The starting design is an antibody Fv modelled against methyl-coenzyme M reductase I operon protein D from Methanothermobacter thermautotrophicus. All structures and effects on binding described here are computed predictions, not measurements.

Target sequence: MDVQIFPHRLLGADTTEKLLNRLEDISGVKRMVIHGQRLPPEDHPDRRIISVKGHEFELQVKTGRVLLEIEDEDTIADIKRVCEDLLPFGYDVTPGKYIRTQKTVTDEIKYGEDLDKVPEELIGLTDQNARLSERATIIKRKKEH

Starting design: VH: QVQLQESGPGLVKPSETLSLTCTVSGFSIRDESWHWVRQAPGKGLEWLGVILVLITTRYNTPFTSRLTISVDTSKNQFSLKLSSVTAADTAVYYCARLDDKPDFHWGQGTLVTVSS VL: EIVLTQSPDFQSVTPKEKVTITCRASQSVDKSLHWYQQKPDQSPKLLIKHASTLLSGIPSRFSGSGSGTDFTLTINSLEAEDAATYYCQQTNKFPYTFGQGTKLEIK

The predicted pose of the binder on its target:
């Protein structure tokens, strides 16, 4: 099942980094996607490298939503605990279907003939409320040994 | 010193559009949560809505069809438009900023009267 | 929508007495409940955030308590300058809502 975290303020890079690291520690969280407005590459202090459990990537959005694939409803309590610590200005955690497991019409329009070549992790990442100017970023999980 | 200042016409005719601007000084509007609240004379506070700049808006339910909140980042301003006004829309209008602590930082307020 | 109901609507109070104002939410707001003081012709002033955190510069006679649906603002020894209208506000979910207000007057 999926949940959406909707913070009542846009998240900067520091808060996004802390939030994603804390969410990664929750065993019931399987997949994380951040969604937000694209940041210009040259002049925004939140457009920078962040690290989630040793995996580095360039944060390219001002985070407006975090979409989570979770094992079950029991995981929601752990997610809310993390949000309560890190998002004092308020947040909504809403169960729903936010991350699809199969190809969609939107994926077909976006990728066309290349659809079969697209990594599975990029397929079905469509929030029905997302604007075309917004960008989704998949957070790759570091495997534990 | 962050300051919020409401501006716009103090008198609006019924059925017309109420238009207000909040000018922000001493702080960038770009990455914040910007709210409008109003208070009719002798009445309580009523939250109208918020804009999360460049992402989304949320409006209080009675206003979803009449209210538009927008931002002009080049002028460091955000605005309210309320269409089809009646005497019930007479109020002091406040703009406000929600910071990350969180605290609401209020403007001075501006009275808008809806009258013929 | 989360409705906040304050009690009482109005209270006339003798200086130095203890004043208690309650706010009840129609559903849980956890600790995302805030108290404001508003004097005539002024913007609302935040007194207490997150149910119980007193803002800097607010007199220690003000305190707040509660979680979930039932919240209390207490003024332990009322001063003349505390005559005002008090509002609770929830920020747990959009739309943000305010209580209807409690007006305190000095006898």
């Amino acid at each position: 099942m999926d949940v959406q975290i909707f913070p009542h303020r846009l998240l900067g890079a520091d808060t996004t980094e802390k939030l994603l690291n804390r969410l990664e520690d929750i065993s019931g969280v399987k997949r994380m996607v951040i969604h937000g407005q694209r940041l210009p590459p040259e002049d925004h202090p939140d457009r920078r490298i962040i690290s989630v459990k040793g995996h580095e990537f360039e944060l390219q959005v001002k985070t407006g939503r975090v979409l989570l694939e979770i094992e079950d409803e029991d995981t929601i309590a752990d997610i809310k605990r993390v949000c309560e610590d890190l998002l004092p200005f308020g947040y909504d955690v809403t169960p729903g279907k936010y991350i699809r497991t199969q190809k969609t019409v939107t994926d077909e329009i976006k990728y066309g003939e290349d659809l079969d070549k697209v990594p599975e992790e990029l397929i079905g990442l469509t929030d029905q409320n997302a604007r075309l100017s917004e960008r989704a970023t998949i957070i790759k999980r570091k495997k534990e040994h | 010193q962050v300051q919020l200042q409401e501006s716009g016409p103090g008198l609006v005719k019924p059925s017309e559009t109420l238009s207000l601007t909040c000018t922000v000084s001493g702080f960038s509007i770009r990455d914040e949560s910007w709210h409008w609240v109003r208070q009719a004379p002798g009445k309580g506070l009523e939250w109208l809505g918020v804009i999360l700049v460049l992402i989304t808006t949320r409006y209080n339910t009675p206003f979803t069809s009449r209210l538009t909140i927008s931002v002009d980042t080049s002028k460091n301003q955000f605005s309210l438009k309320l269409s089809s006004v009646t005497a019930a829309d007479t109020a002091v209008y406040y703009c406000a900023r929600l910071d990350d602590k969180p605290d609401f930082h209020w403007g001075q307020g501006t009275l808008v009267t809806v009258s013929s | 929508e989360i409705v906040l109901t304050q009690s009482p609507d109005f209270q006339s109070v003798t200086p130095k007495e203890k004043v208690t104002i309650t706010c009840r939410a129609s559903q849980s707001v956890d600790k995302s409940l805030h108290w404001y003081q508003q004097k005539p012709d002024q913007s609302p002033k935040l007194l207490i955030k997150h149910a119980s955190t007193l803002l800097s510069g607010i007199p220690s006679r003000f305190s707040g308590s509660g979680s979930g649906t039932d919240f209390t603002l207490t003024i332990n020894s009322l001063e003349a300058e505390d005559a005002a209208t008090y509002y609770c506000q929830q920020t747990n979910k959009f739309p943000y809502t305010f209580g209807q207000g409690t007006k305190l007057e000095i006898k």

Numbering runs sequentially along each chain. Binder residues carry a VH or VL label, and all others belong to the target. The VH loops sit over Phe6, His8, Arg9 and Leu10 and reach Gln37, while the VL loops meet His8, Pro88 and Asp92. Each mutant is compared with the parent, the best design so far.

VL His50, in CDR-L2, rests on Pro88 and hydrogen-bonds to its backbone. How would you describe the impact of VL H50K on binding? Negligible, the prediction says, so the parent stays. Lysine loses the hydrogen bond but still lies against Pro88, which may be all this position needs.

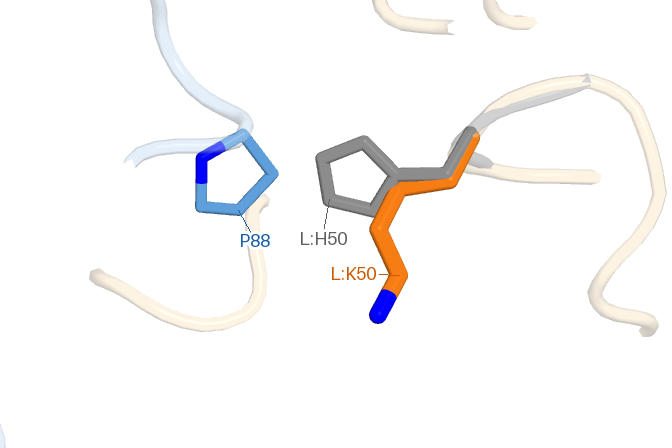
VL H50K beside Pro88, with the parent laid onto the new pose, the old side chain gray, the new one orange and target residues blue. Throughout, dashed lines are the polar contacts of just the one model drawn; only those that persist from model to model count as bonds in the text.

VH Asp99, in CDR-H3, only grazes Arg9 and Phe89. Does the VH D99Q mutant outperform the parent at binding? No, it is predicted to underperform badly and is dropped. It cannot be placed on the target with confidence. The aspartate's faint contacts do not explain this, though it might help shape the loop.

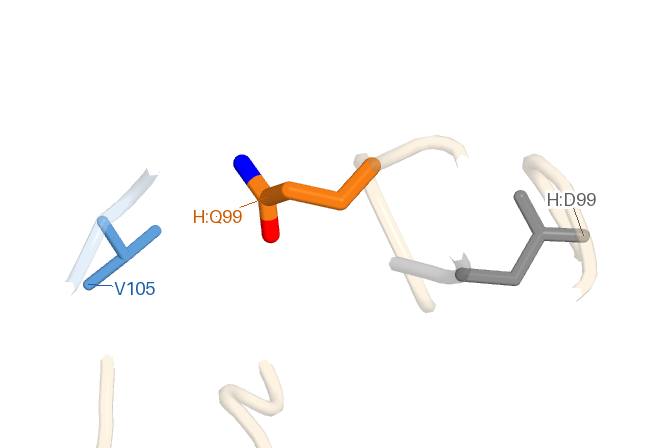
VH D99Q with target Val105, the parent laid onto the new pose.

VH Val53, in CDR-H2, brushes Leu10. Could VH V53G weaken the interaction? Unlikely; it is predicted to strengthen it greatly, and this mutant becomes the parent. Glycine itself only skims Leu10 and Gln37, but the backbones of VH Leu54 and VL Phe94 gain hydrogen bonds to Gln37 and Asp92, respectively. Although some packing is lost elsewhere, removing the side chain may let the loop settle more comfortably.

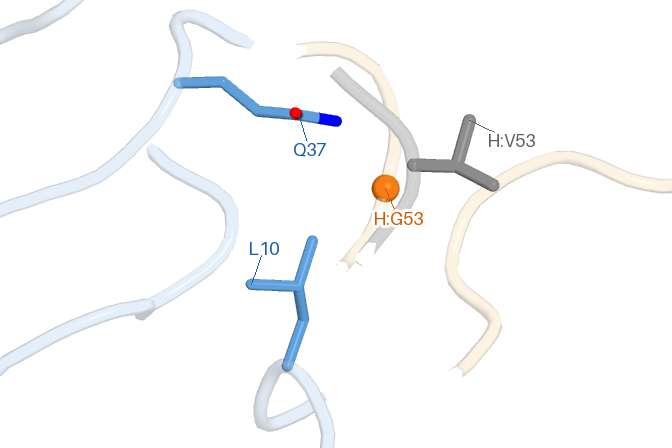
VH V53G with target Leu10 and Gln37.

VH Pro102, in CDR-H3, sits against Pro88 and Phe89. Good or bad for binding: VH P102G? Good, as computed, and the replacement is carried forward. Glycine hardly meets either residue, but VH Leu98 now presses on Phe89. A more flexible backbone may allow that hydrophobic pairing.

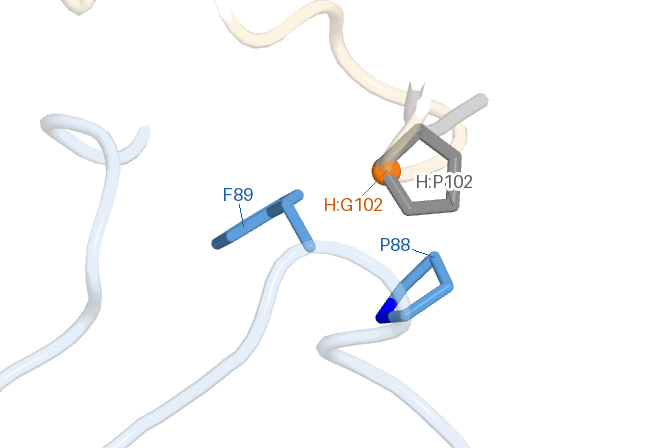
VH P102G with target Pro88 and Phe89.

VL Tyr96, in CDR-L3, lies against His8 and hydrogen-bonds to it. How would you describe the impact of VL Y96K? Slightly positive in the prediction, and it joins the parent. Lysine keeps both contacts and adds a hydrogen bond to the Phe89 backbone, while VL Asn92 gains bonds to Glu84 and Tyr91. A flexible chain tipped with an amine seems well suited to reaching a backbone carbonyl.

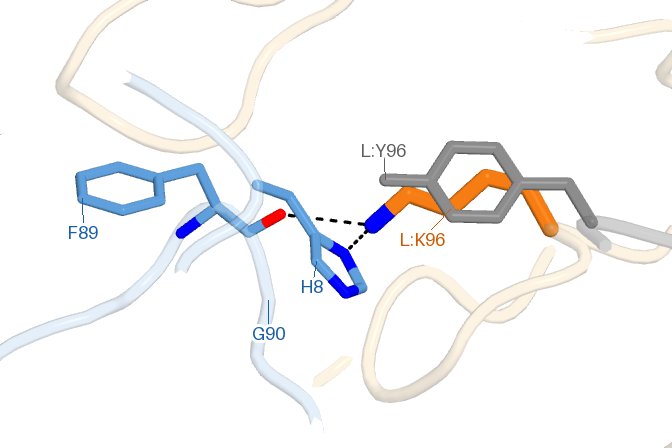
VL Y96K with target His8, Phe89 and Gly90.

VL Val29, in CDR-L1, makes only glancing contact with Glu84. Does VL V29R outperform the parent? No, they are predicted to perform alike, and valine stays. Arginine finds no stable partner, so the nearby acid yields no salt bridge. VL Ser32 gains a hydrogen bond to Glu84 as VL Asp30 loses its packing there.

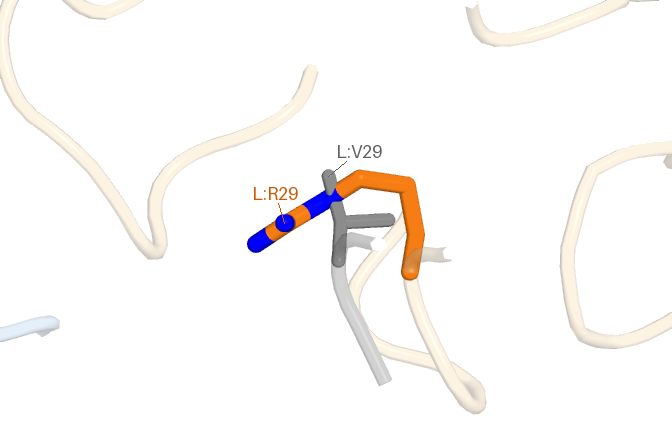
VL V29R, with no target residue close enough to draw.

VH Ile55, in CDR-H2, lightly touches Gln37, Arg131, Ser133 and Glu134. Could VH I55Q weaken the interaction? Unlikely; modelled binding stays similar, and the parent stands. Glutamine rests on Arg131 and forms hydrogen bonds with it and Ser133. These may only repay the cost of taking polar groups out of water.

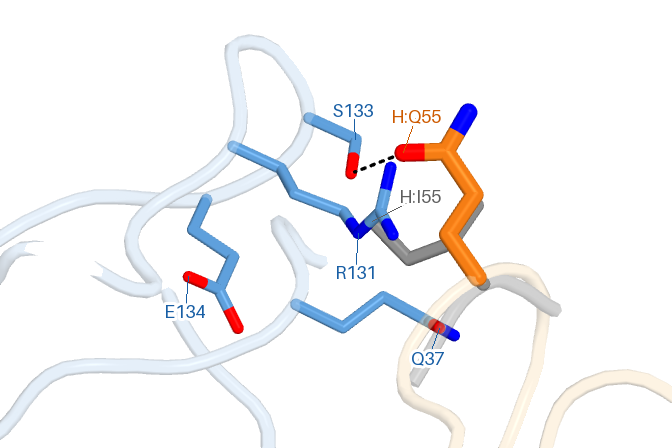
VH I55Q with target Gln37, Arg131, Ser133 and Glu134.

VH Asp100, in CDR-H3, skims Arg9, Pro88 and Phe89. Good or bad for binding: VH D100N? Neither, by prediction, so it is not kept. Asparagine leans on Arg9, and the lost negative charge appears to matter little despite that basic neighbour.

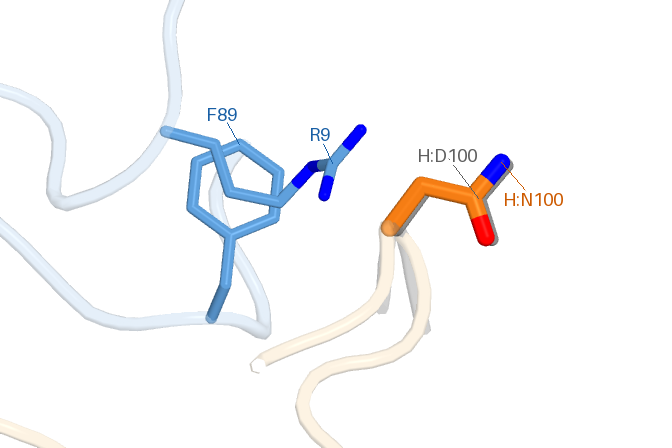
VH D100N with target Arg9 and Phe89.

VH Leu54, in CDR-H2, rests on Gln37 and bonds to it through its own backbone. What impact would you expect from VL-facing or solvent-facing changes aside, the replacement VH L54H? The computed effect is negligible, and leucine stays. Histidine also touches and hydrogen-bonds to Gln37, apparently an even trade.

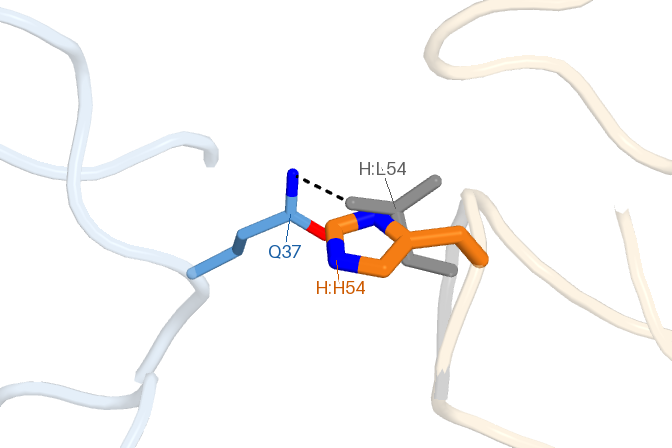
VH L54H with target Gln37.

VL Lys96 lies against His8 and hydrogen-bonds to both His8 and the Phe89 backbone. Does VL K96L outperform the parent? No, it is predicted to underperform and is set aside. Leucine makes no lasting target contact, and VH Leu98 loses its packing against Phe89. A purely hydrocarbon side chain cannot replace those hydrogen bonds, which probably explains the decline.

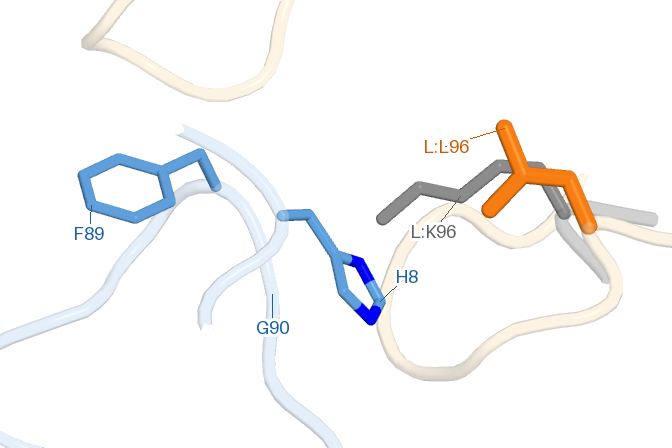
VL K96L with target His8, Phe89 and Gly90.

Could VL K96H, at the same link between His8 and Phe89, weaken the interaction? Yes, predicted binding is weaker, so lysine stays. Histidine bonds to His8 but no longer packs against it or bonds to Phe89. Polarity alone seems insufficient, and the longer reach of lysine or tyrosine may matter.

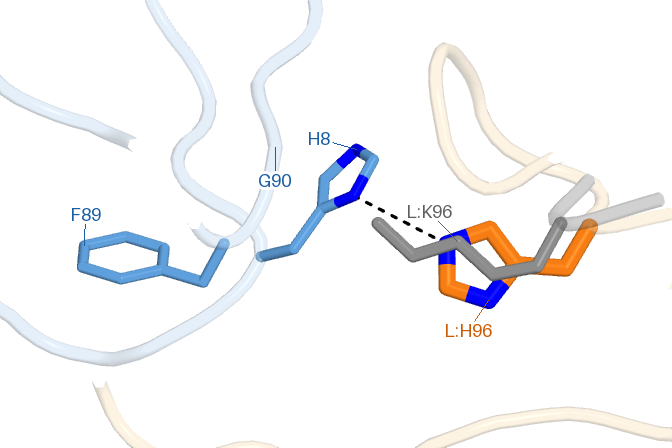
VL K96H with target His8, Phe89 and Gly90.

VH Arg58, in CDR-H2, lies against Phe6. Good or bad for binding: VH R58L? Neither, as modelled, and the parent is unchanged. Leucine only grazes the ring, suggesting that neither close packing nor a positive charge is essential here.

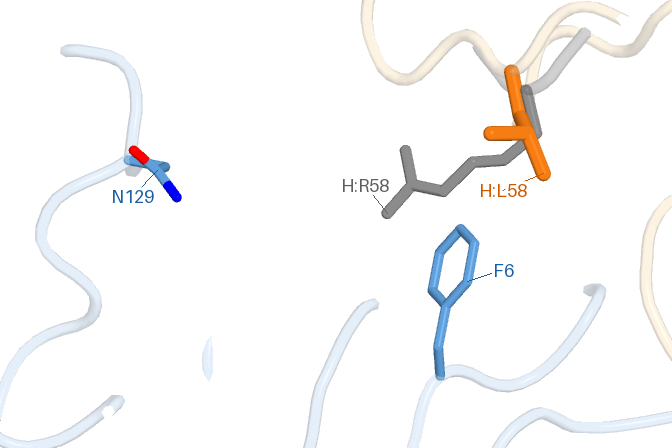
VH R58L with target Phe6 and Asn129.

VL Asn92, in CDR-L3, hydrogen-bonds to Glu84 and pairs backbone to backbone with Tyr91. How would you describe the impact of VL N92L? It is predicted to be negligible, and asparagine stays. Leucine preserves the backbone pairing and rests on Tyr91, perhaps offsetting the lost bond to Glu84.

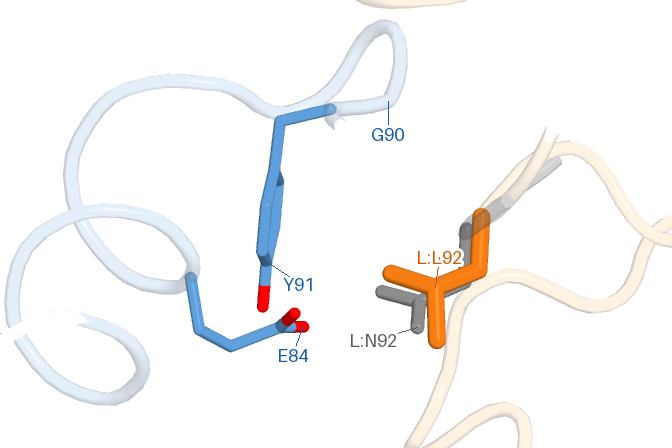
VL N92L with target Glu84, Gly90 and Tyr91.

In the current parent, VL His50 only brushes Pro88. Does VL H50V outperform it? No, the mutant underperforms in the prediction and is dropped. Valine has no stable contact, and VL Asn92 loses its bonds to Glu84 and Tyr91. The short, branched side chain may fail to support this edge of the interface.

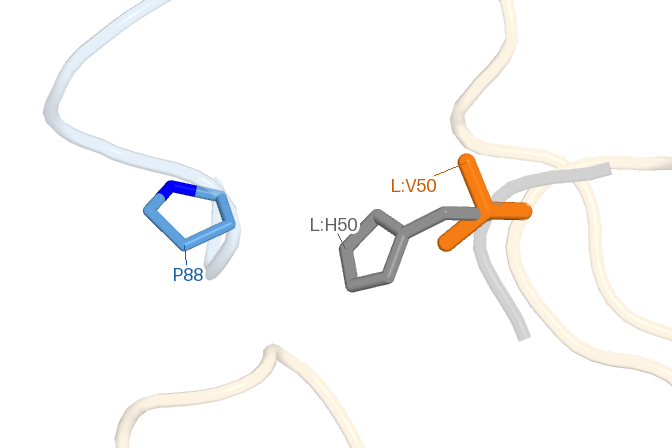
VL H50V with target Pro88.

VH Glu32, in CDR-H1, forms a salt bridge with Arg9. Could VH E32W weaken the interaction? Yes, the predicted loss is large, and glutamate stays. No reliable bound arrangement emerges. Removing the charge partner of Arg9 and inserting a bulky ring could both contribute.

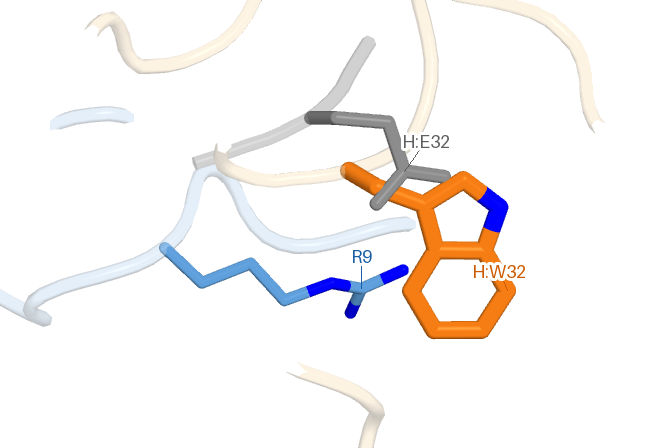
VH E32W with target Arg9.

Consider again VL His50 and its light touch on Pro88. Good or bad for binding: VL H50F? Neither, as computed, so histidine remains. Phenylalanine lies against Pro88, as aromatic rings often do with proline. Histidine, lysine and phenylalanine all reach it while valine does not, so reach seems more important than exact chemistry.

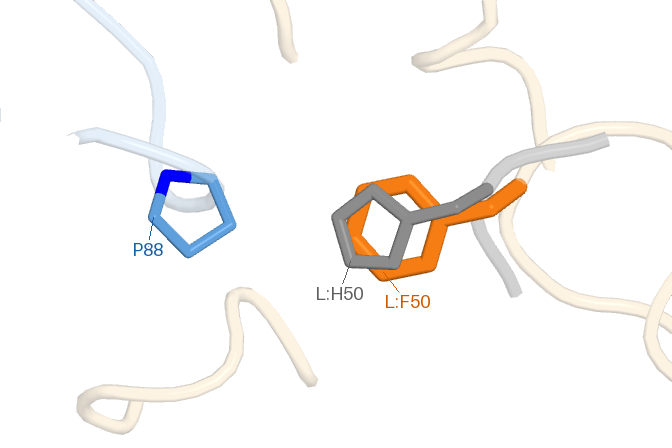
VL H50F with target Pro88.

VL Thr91, in CDR-L3, skims His8, Pro88, Phe89 and Gly90. How would you describe the impact of VL T91S? Negligible by prediction, and it is not kept. Serine makes the same faint contacts, so the methyl group looks dispensable. VL Asn92 loses both its hydrogen bonds here too, a reason not to blame earlier declines on those bonds alone.

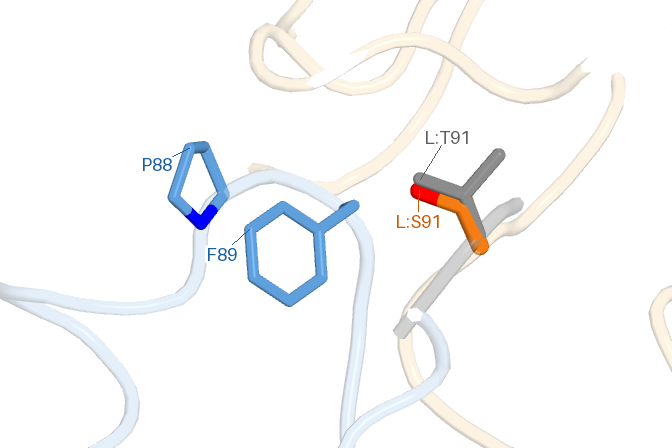
VL T91S with target Pro88 and Phe89.

VH Gly53 lies just within reach of Leu10 and Gln37. Does VH G53L outperform the parent? No, its predicted binding is far worse, and glycine stays. Leucine presses on Leu10, Gly64 and Arg131, but VH Leu52 loses its packing on Leu10 and VH Leu54 its backbone bond to Gln37. As with valine, bulk here probably keeps the loop from seating well, despite the added contacts.

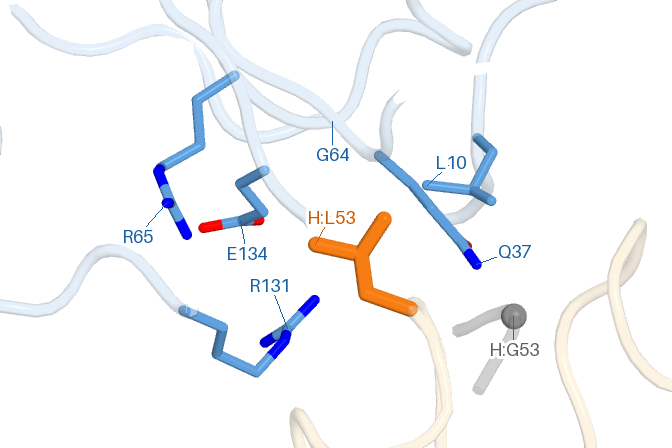
VH G53L with target Leu10, Gln37, Gly64, Arg65, Arg131 and Glu134.

VH Asp100 still sits loosely by Arg9, Pro88 and Phe89. Could VH D100T weaken the interaction? Unlikely; it is expected to stay similar, and the parent is retained. Threonine rests on Arg9 as asparagine does, suggesting that various small polar residues fit here.

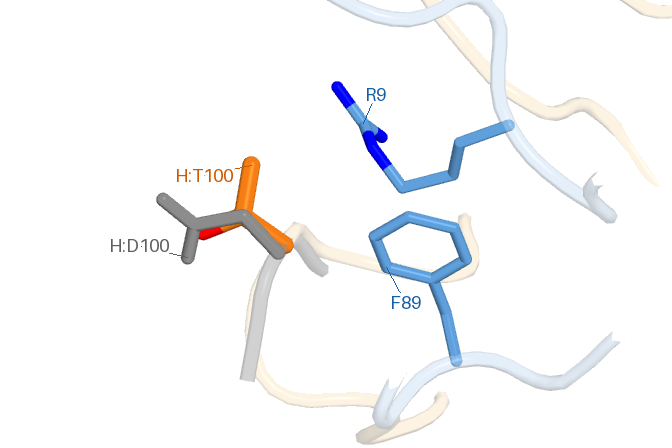
VH D100T with target Arg9 and Phe89.

The best design overall is VH V53G + VH P102G + VL Y96K. It is predicted to bind far better than the start, and its interface is modelled with confidence.

Final design: VH: QVQLQESGPGLVKPSETLSLTCTVSGFSIRDESWHWVRQAPGKGLEWLGVILGLITTRYNTPFTSRLTISVDTSKNQFSLKLSSVTAADTAVYYCARLDDKGDFHWGQGTLVTVSS VL: EIVLTQSPDFQSVTPKEKVTITCRASQSVDKSLHWYQQKPDQSPKLLIKHASTLLSGIPSRFSGSGSGTDFTLTINSLEAEDAATYYCQQTNKFPKTFGQGTKLEIK

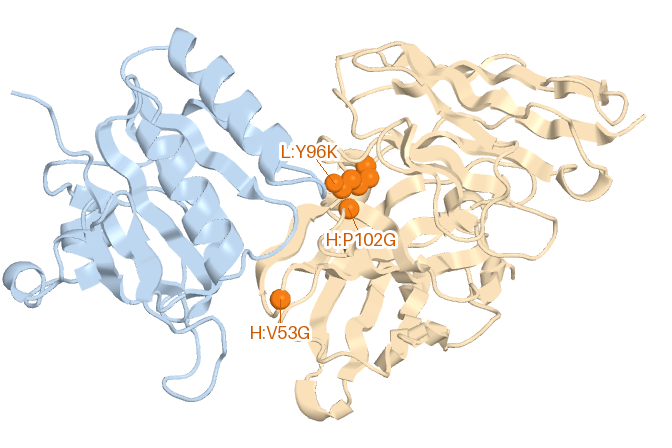
The whole final complex, with the target pale blue, the binder pale orange and the side chains that differ from the start as orange spheres.

Against this target, the predictions favor a binder that holds the stretch from Phe6 to Leu10 together with Phe89. They favor an acid at VH 32 to pair with Arg9, and a long hydrogen-bond donor at VL 96, where lysine links His8 to the Phe89 backbone and slightly surpasses tyrosine. Glycine is strongly preferred at VH 53 and beats proline at VH 102, apparently letting VH Leu54 bond to Gln37 and VH Leu98 cover Phe89. VH 99 is best left as aspartate, and VL 50 seems to need enough length to reach Pro88.

The replacements tried at VH 54, 55, 58 and 100 and at VL 29, 91 and 92 make little predicted difference, even when they add contacts. The predictions argue most strongly against bulk at VH 53, tryptophan at VH 32 and glutamine at VH 99, and also against leucine or histidine at VL 96 and valine at VL 50.